User: The target is the bacterial iron donor protein CyaY.

Target sequence: MPTRSDFANDSLFRGAVQDVYEALAEQFEDILEELEESNPTKADFFEPQLSAGSLTIAFEDNSVFMLSQQTPTHEIWLSANYTAWHFLCQQGQWIERDSGDAMTDILAQLLCEKIGLEVQIQL

Starting binder: SYRRRAQEALVEEFERENREFVRWVRENPGTSREDIMRRARELAEGQIRKAEELERALDAAEAQ

Computed backbone of the complex, before any changes:
């Protein structure tokens, strides 16, 4: 496992992740409001949950997307659809460590595929 | 190094735990939303605790 951390210590990493989760949770509430208008049944099952070190979304089909804090590597991991993405923070931006794609773009695409709304996520 | 190998082993455990969680959700379609979200929370909190315990153990070993 390569060490690629831009954070000076774990406390700074945890703070940055908490900031990300709070920003995402706010935007997920905006998405929920839009989903309530376009597909109320899916909206009834769309529920993000913020907890210590994770942000999880459950969907109508009982699948989940789980963002988890990974302190040993200073990464945010996304587990969804039997796939895992691993995001590093570089120069204030969270990017997938292998492809270089922005975490926000990956999340937006996955949400679109799951709920049928074209969304934009910005951090 | 011992630190790196121990960290890699823990990271592999977390990857396995996450895959198992996603599989469990799919394989148990009658599970309530409350139970799914509780298990996700317990998993994440457990991983945080394990990572903190490992870091403390490694720091203590290297200080000796």
């Amino acid at each position: 496992m390569p060490t690629r951390s831009d954070f000076a210590n774990d406390s700074l990493f945890r703070g940055a992740v908490q900031d990300v989760y709070e920003a995402l949770a706010e935007q997920f509430e905006d998405i929920l409001e839009e989903l309530e208008e376009s597909n109320p049944t899916k909206a009834d099952f769309f529920e993000p949950q913020l907890s210590a070190g994770s942000l999880t979304i459950a969907f109508e089909d009982n699948s989940v997307f789980m963002l988890s804090q990974q302190t040993p590597t200073h990464e945010i991991w996304l587990s969804a659809n039997y796939t895992a993405w691993h995001f590093l923070c570089q120069q204030g931006q969270w990017i997938e460590r292998d492809s270089g794609d922005a975490m926000t773009d990956i999340l937006a695409q996955l949400l679109c595929e799951k709920i049928g709304l074209e969304v934009q996520i910005q951090l | 190094s011992y630190r790196r190998r121990a960290q890699e082993a823990l990271v592999e455990e977390f990857e396995r735990e996450n895959r198992e969680f996603v599989r469990w959700v799919r394989e148990n379609p009658g599970t309530s939303r409350e139970d799914i979200m509780r298990r996700a929370r317990e998993l994440a909190e457990g991983q945080i605790r394990k990572a903190e315990e490992l870091e403390r153990a490694l720091d203590a070993a290297e200080a000796q």

Reply: All structures and effects on binding here are a model's predictions, with no experiment behind them.

User: What happens in the first round, with the binder mutations F21Y/V22I?

Reply: In the binder's first helix, F21 rests against the target's V64 and M66, while V22 only grazes its S79 and Y82. The pair is predicted to boost binding and is carried forward. Y21 keeps M66 but leaves V64, and I22 settles against S79 and Y82. Isoleucine's extra carbon may fill a gap there, though neither mutation is tested alone.

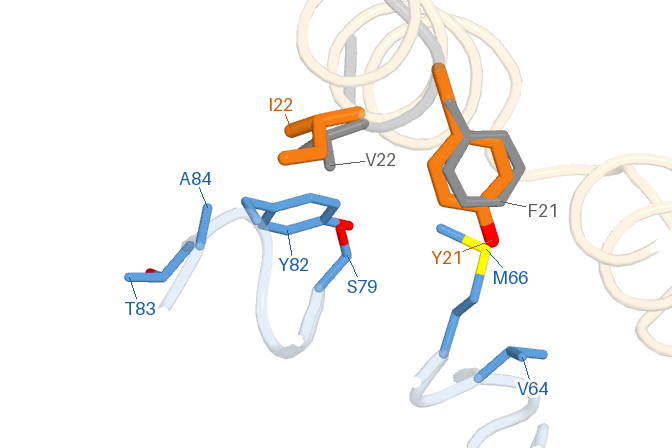
F21Y/V22I near the target's M66, S79 and Y82, with old side chains gray, new ones orange and target residues blue. The close-ups each come from a single predicted structure, whose polar contacts are dashed; only those that persist from model to model count as bonds in the text.

User: What about R26K/I48D on that design?

Reply: R26, in the first helix, lies against the target's Y82, and I48, in the second, against its G53. Predicted binding is reduced, so both are dropped. K26 retains Y82 but sits near the target's like-charged K114, while D48 hydrogen-bonds to its Q69. Repulsion, or the cost of pulling water off an aspartate, could outweigh the new bond.

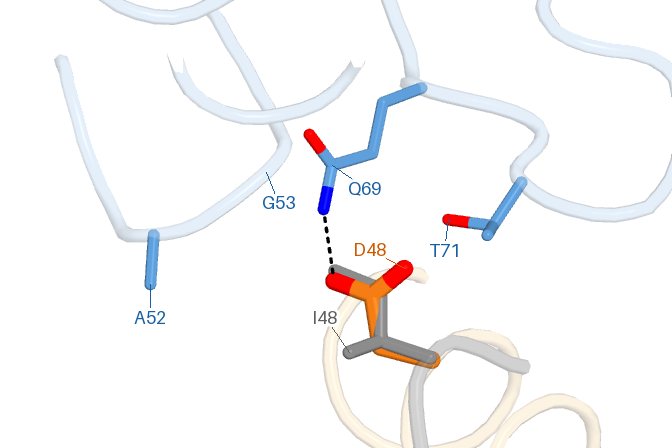
I48D beside the target's G53 and Q69.

User: And E15R/R33V?

Reply: E15, in the first helix, touches the target's W77 and forms a salt bridge with its R97. R33, in the second, pairs with the target's E47, hydrogen-bonds to its F45 and F59 backbone, and contacts A58 and N62. The combination is predicted to be neutral and is not kept. R15 stays on W77, now near a like charge, and V33 lies against A58, N62 and V64. Both salt bridges look dispensable, perhaps because water competes for exposed charges.

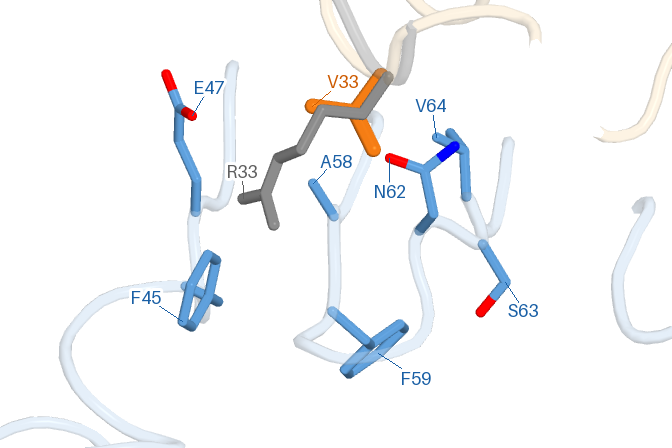
R33V among the target's F45, E47, A58, N62 and V64.

User: What does N18F do?

Reply: N18, midway along the first helix, touches the target's W77. The mutation is predicted to be beneficial and joins the best design so far. F18 reaches across the target's M66, W77, L78, S79 and A84, and the binder's I22 also picks up A84. This largely nonpolar patch of sheet probably suits an aromatic ring better than a small polar amide.

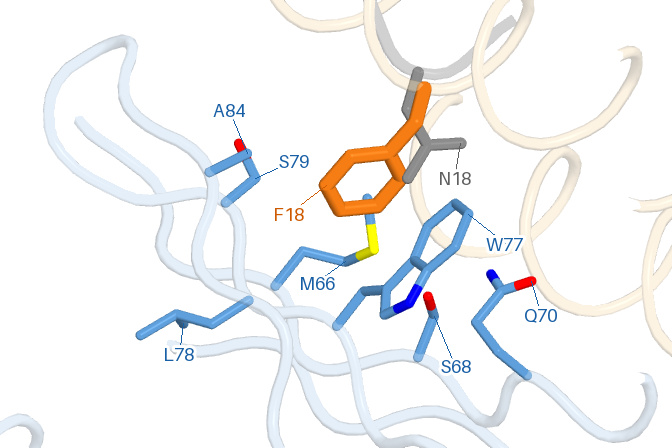
N18F with the target's M66, W77, L78, S79 and A84.

User: How does F14N fare?

Reply: F14, a helical turn earlier, sits against the target's P72 and W77. Predicted binding is unchanged, and F14 stays. N14 holds on to W77 and hydrogen-bonds to the target's Q70, while the binder's L10 takes up P72. These contacts may compensate for the missing ring.

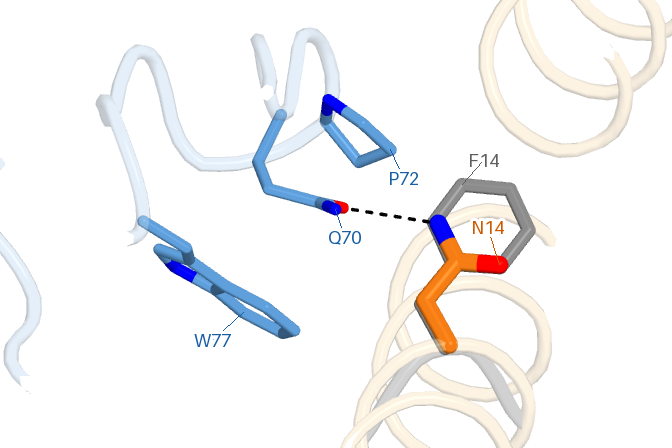
F14N near the target's Q70, P72 and W77.

User: What comes of R41N/E45M?

Reply: Both are in the second helix. R41 hydrogen-bonds to the target's Q49 and touches its S51, whereas E45 merely brushes S51 and A52. The pair is predicted to be harmless, but brings no gain and is left out. N41 bonds to the target's S54 instead, and M45 hardly reaches A52. One polar contact seems to substitute for another.

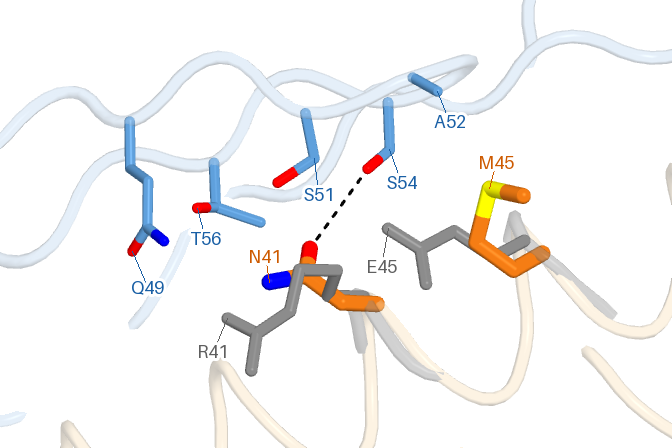
R41N/E45M by the target's Q49, S51, A52 and S54.

User: And the round with E15A/L43F?

Reply: E15 lies along the target's W77, and L43, in the second helix, has only slight contact with its M66. This design scores far below the best design so far and is discarded. A15 still touches W77 and F43 meets M66, but the binder's F14 loses W77 and its A51 loses the target's P72. A shorter side chain at 15 or a bulkier one at 43 might shift the helices; this round cannot tell which.

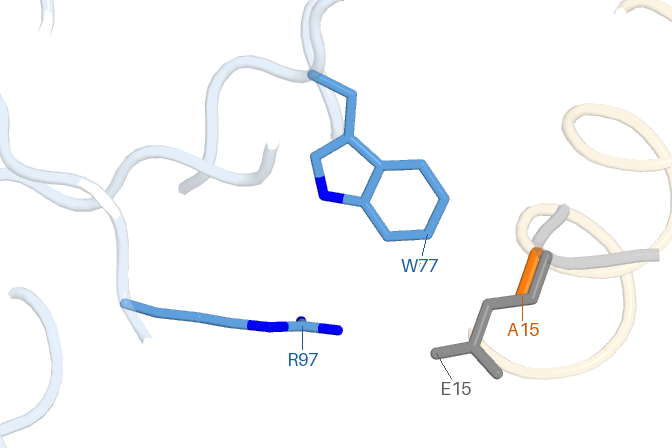
E15A next to the target's W77 and R97.

User: What is the effect of V11A/M37L?

Reply: V11, in the first helix, contacts the target's P72 and T73. M37, in the second, stretches over its Q49, T56, A58 and V64. Predicted binding is improved, and both mutations are carried forward. A11 scarcely touches the target, and L37 keeps just T56 and V64. However, the binder's L10 gains P72, and its E15 hydrogen-bonds to the target's H86. Smaller side chains may let the helices seat better, though the credit cannot be divided.

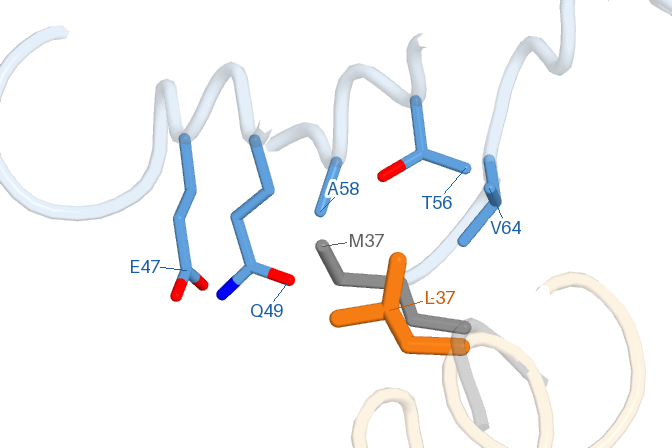
M37L over the target's Q49, T56, A58 and V64.

User: How about R26M?

Reply: R26 leans on the target's Y82. The mutation is predicted to be neutral, so arginine remains. M26 makes the same contact, suggesting that the tyrosine ring needs no positive charge beside it.

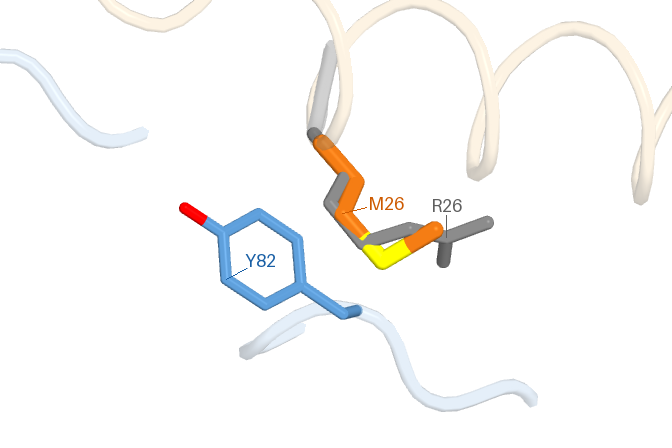
R26M beside the target's Y82.

User: What does I48A do?

Reply: I48 touches the target's G53 and Q69. The variant scores level with the best design so far and is not adopted. A48 has no lasting contact with the target, so the isoleucine probably contributes little. The earlier drop with R26K/I48D is therefore unlikely to come simply from losing it.

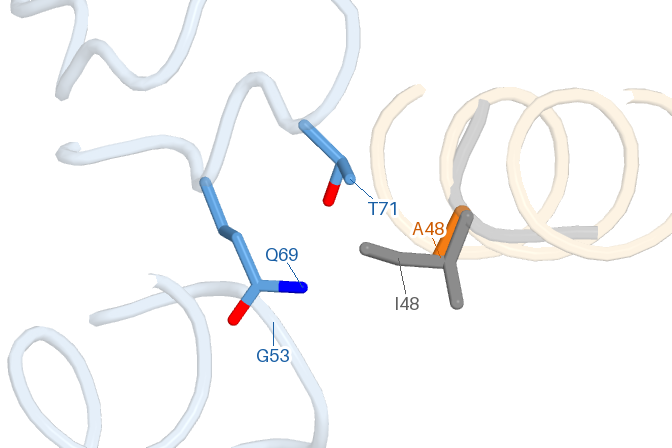
I48A near the target's G53 and Q69.

User: What happens with F14W/A44L?

Reply: F14 rests on the target's P72 and W77, while A44, in the second helix, skims its G53, S54 and S68. Together the mutations are predicted to diminish binding sharply, and neither is kept. W14 adds the target's Q70, and L44 presses on its S54, M66 and S68, but the binder's I48 loses Q69. The added bulk at either position may prop the binder away from its preferred fit.

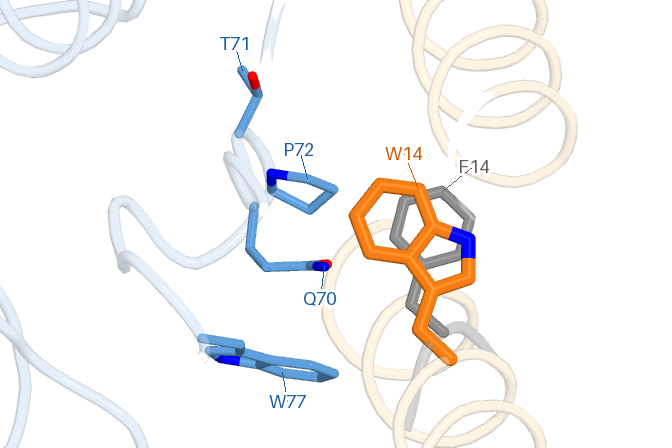
F14W with the target's Q70, P72 and W77.

User: And I22P/I36F?

Reply: I22 nestles against the target's S79, Y82 and A84, and I36, in the second helix, against its V64. The pair is predicted to be strongly deleterious and is dropped. P22 retains only Y82, F36 touches the target's N62 instead of V64, and the binder's Y21 comes off M66. Proline lacks the backbone hydrogen a helix needs, so distortion is plausible, although F36 may share the blame.

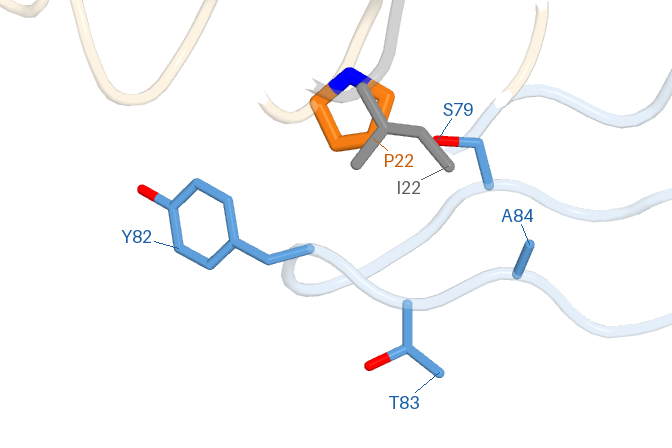
I22P near the target's S79, Y82 and A84.

User: How does R33L/E45K turn out?

Reply: R33 has its salt bridge to the target's E47 and its bonds to the F45 and F59 backbone, while E45 is almost clear of A52. Predicted binding is unchanged, and the best design so far stands. L33 gives up those bonds but stays against the target's A58 and N62, and K45 remains marginal. As with valine, nonpolar contact at 33 appears sufficient, perhaps aided by new hydrogen bonds from the binder's T31 and R41.

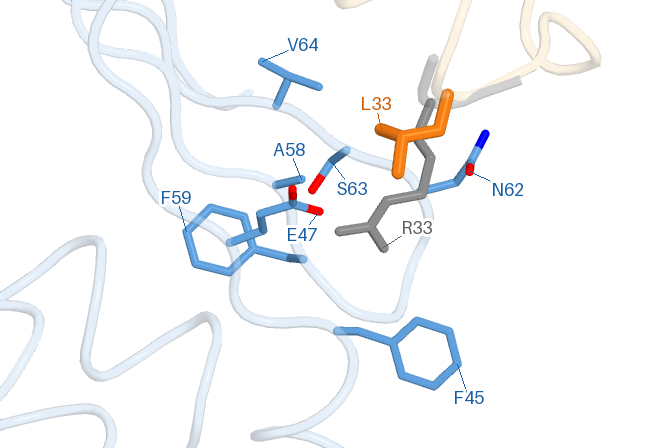
R33L among the target's F45, E47, A58 and N62.

User: What about E15P?

Reply: E15 contacts the target's W77 and hydrogen-bonds to its H86. This mutation is predicted to be very harmful and is discarded. P15 touches W77 but not H86, and again the binder's F14 loses W77 and its A51 loses P72. Proline probably disturbs the helix. Since arginine was tolerated and alanine appeared in another large drop, side-chain length may also matter more than charge here.

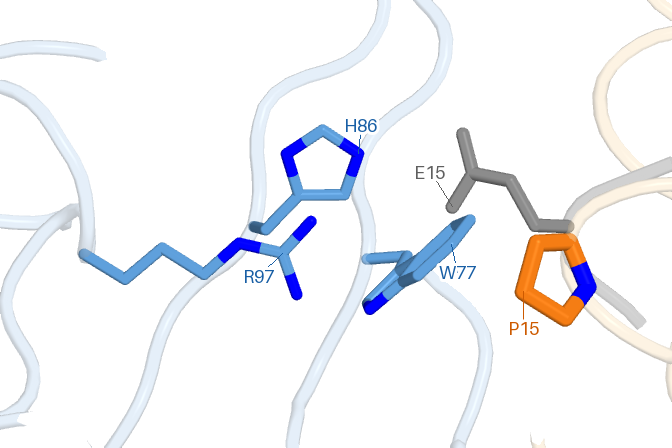
E15P by the target's W77, H86 and R97.

User: And R41V?

Reply: R41 hydrogen-bonds to the target's Q49 and S51. The swap is predicted to be harmless, though no better, and is not carried forward. V41 simply rests on S51, so those bonds seem to add little.

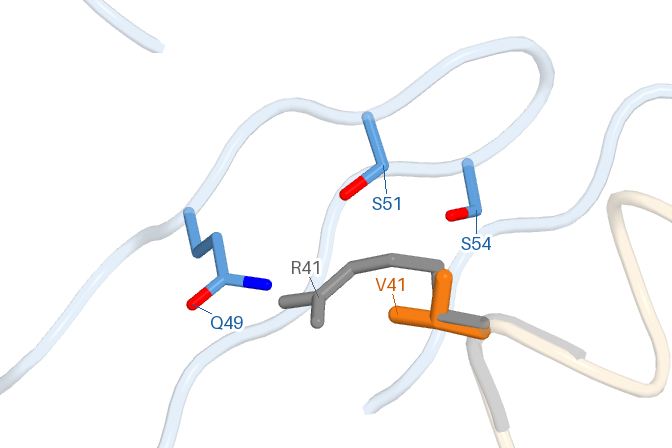
R41V near the target's Q49, S51 and S54.

User: What does R26Q/E45S do?

Reply: R26 lies on the target's Y82, and E45 grazes its A52. The pair is predicted to be neutral and is set aside. Q26 and S45 make much the same contacts, suggesting that neither original charge is needed.

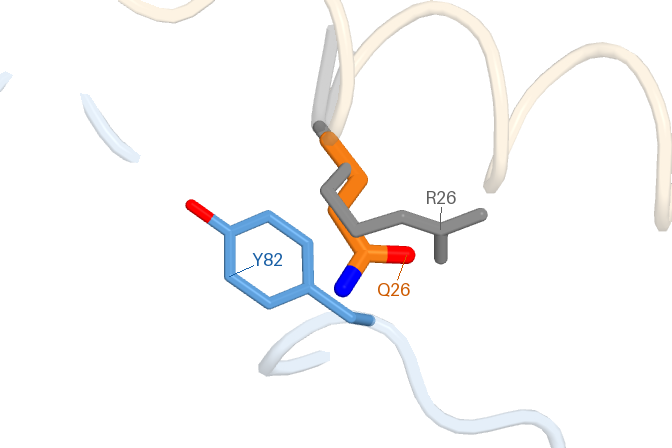
R26Q next to the target's Y82.

User: What comes of I36V/I48R?

Reply: I36 touches the target's V64, and I48 its G53 and Q69. The design scores neither above nor below the best design so far, which stays as it is. V36 preserves the V64 contact, and R48 lies against the target's A52. Valine apparently supplies enough nonpolar surface, and position 48 again looks permissive.

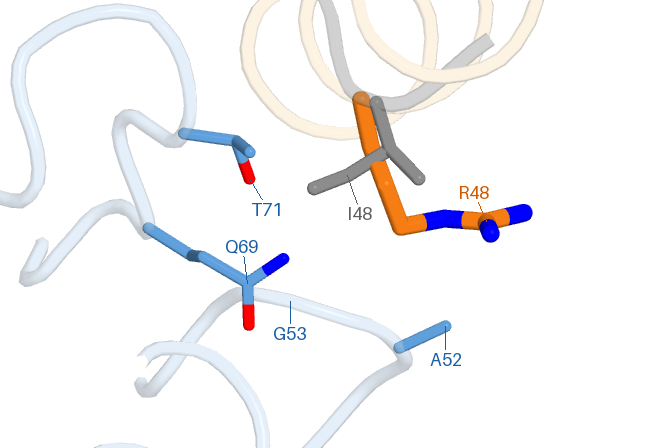
I48R near the target's A52, G53 and Q69.

User: Which design is best overall, and what does this target want from a binder?

Reply: The best carries V11A/N18F/F21Y/V22I/M37L. Its predicted binding is much improved over the start, and its interface is modelled with confidence.

Final binder: SYRRRAQEALAEEFEREFREYIRWVRENPGTSREDILRRARELAEGQIRKAEELERALDAAEAQ

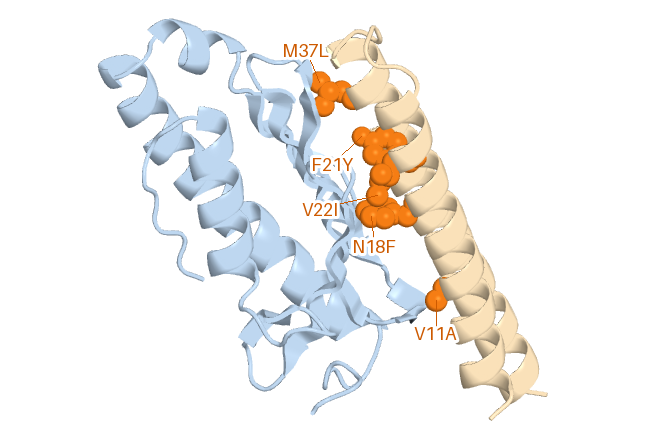
The final complex, with the target pale blue, the binder pale orange and side chains that differ from the start as orange spheres.

The predictions favor two intact helices laying nonpolar side chains across the target's sheet. The clearest preference is phenylalanine at binder position 18, covering the target's M66, W77 and A84. Around it, they favor Y21 on the target's M66 with I22 by its S79, Y82 and A84, and a small A11 with L37 on its T56 and V64, each supported only as a pair.

Near the target's W77, binder position 15 seems to want a long side chain, while 14 accepts phenylalanine or asparagine. Isoleucine or valine serves at 36, against the target's V64. Binder positions 26, 33, 41, 45 and 48 tolerate varied chemistry, and their salt bridges and hydrogen bonds appear optional.

The predictions argue against proline in the first helix, most clearly at 15. They also disfavor R26K/I48D and, strongly, E15A/L43F, F14W/A44L and I22P/I36F. Each of those last three adds bulk at binder position 36, 43 or 44, so larger side chains there are best treated with caution, although none is tested alone.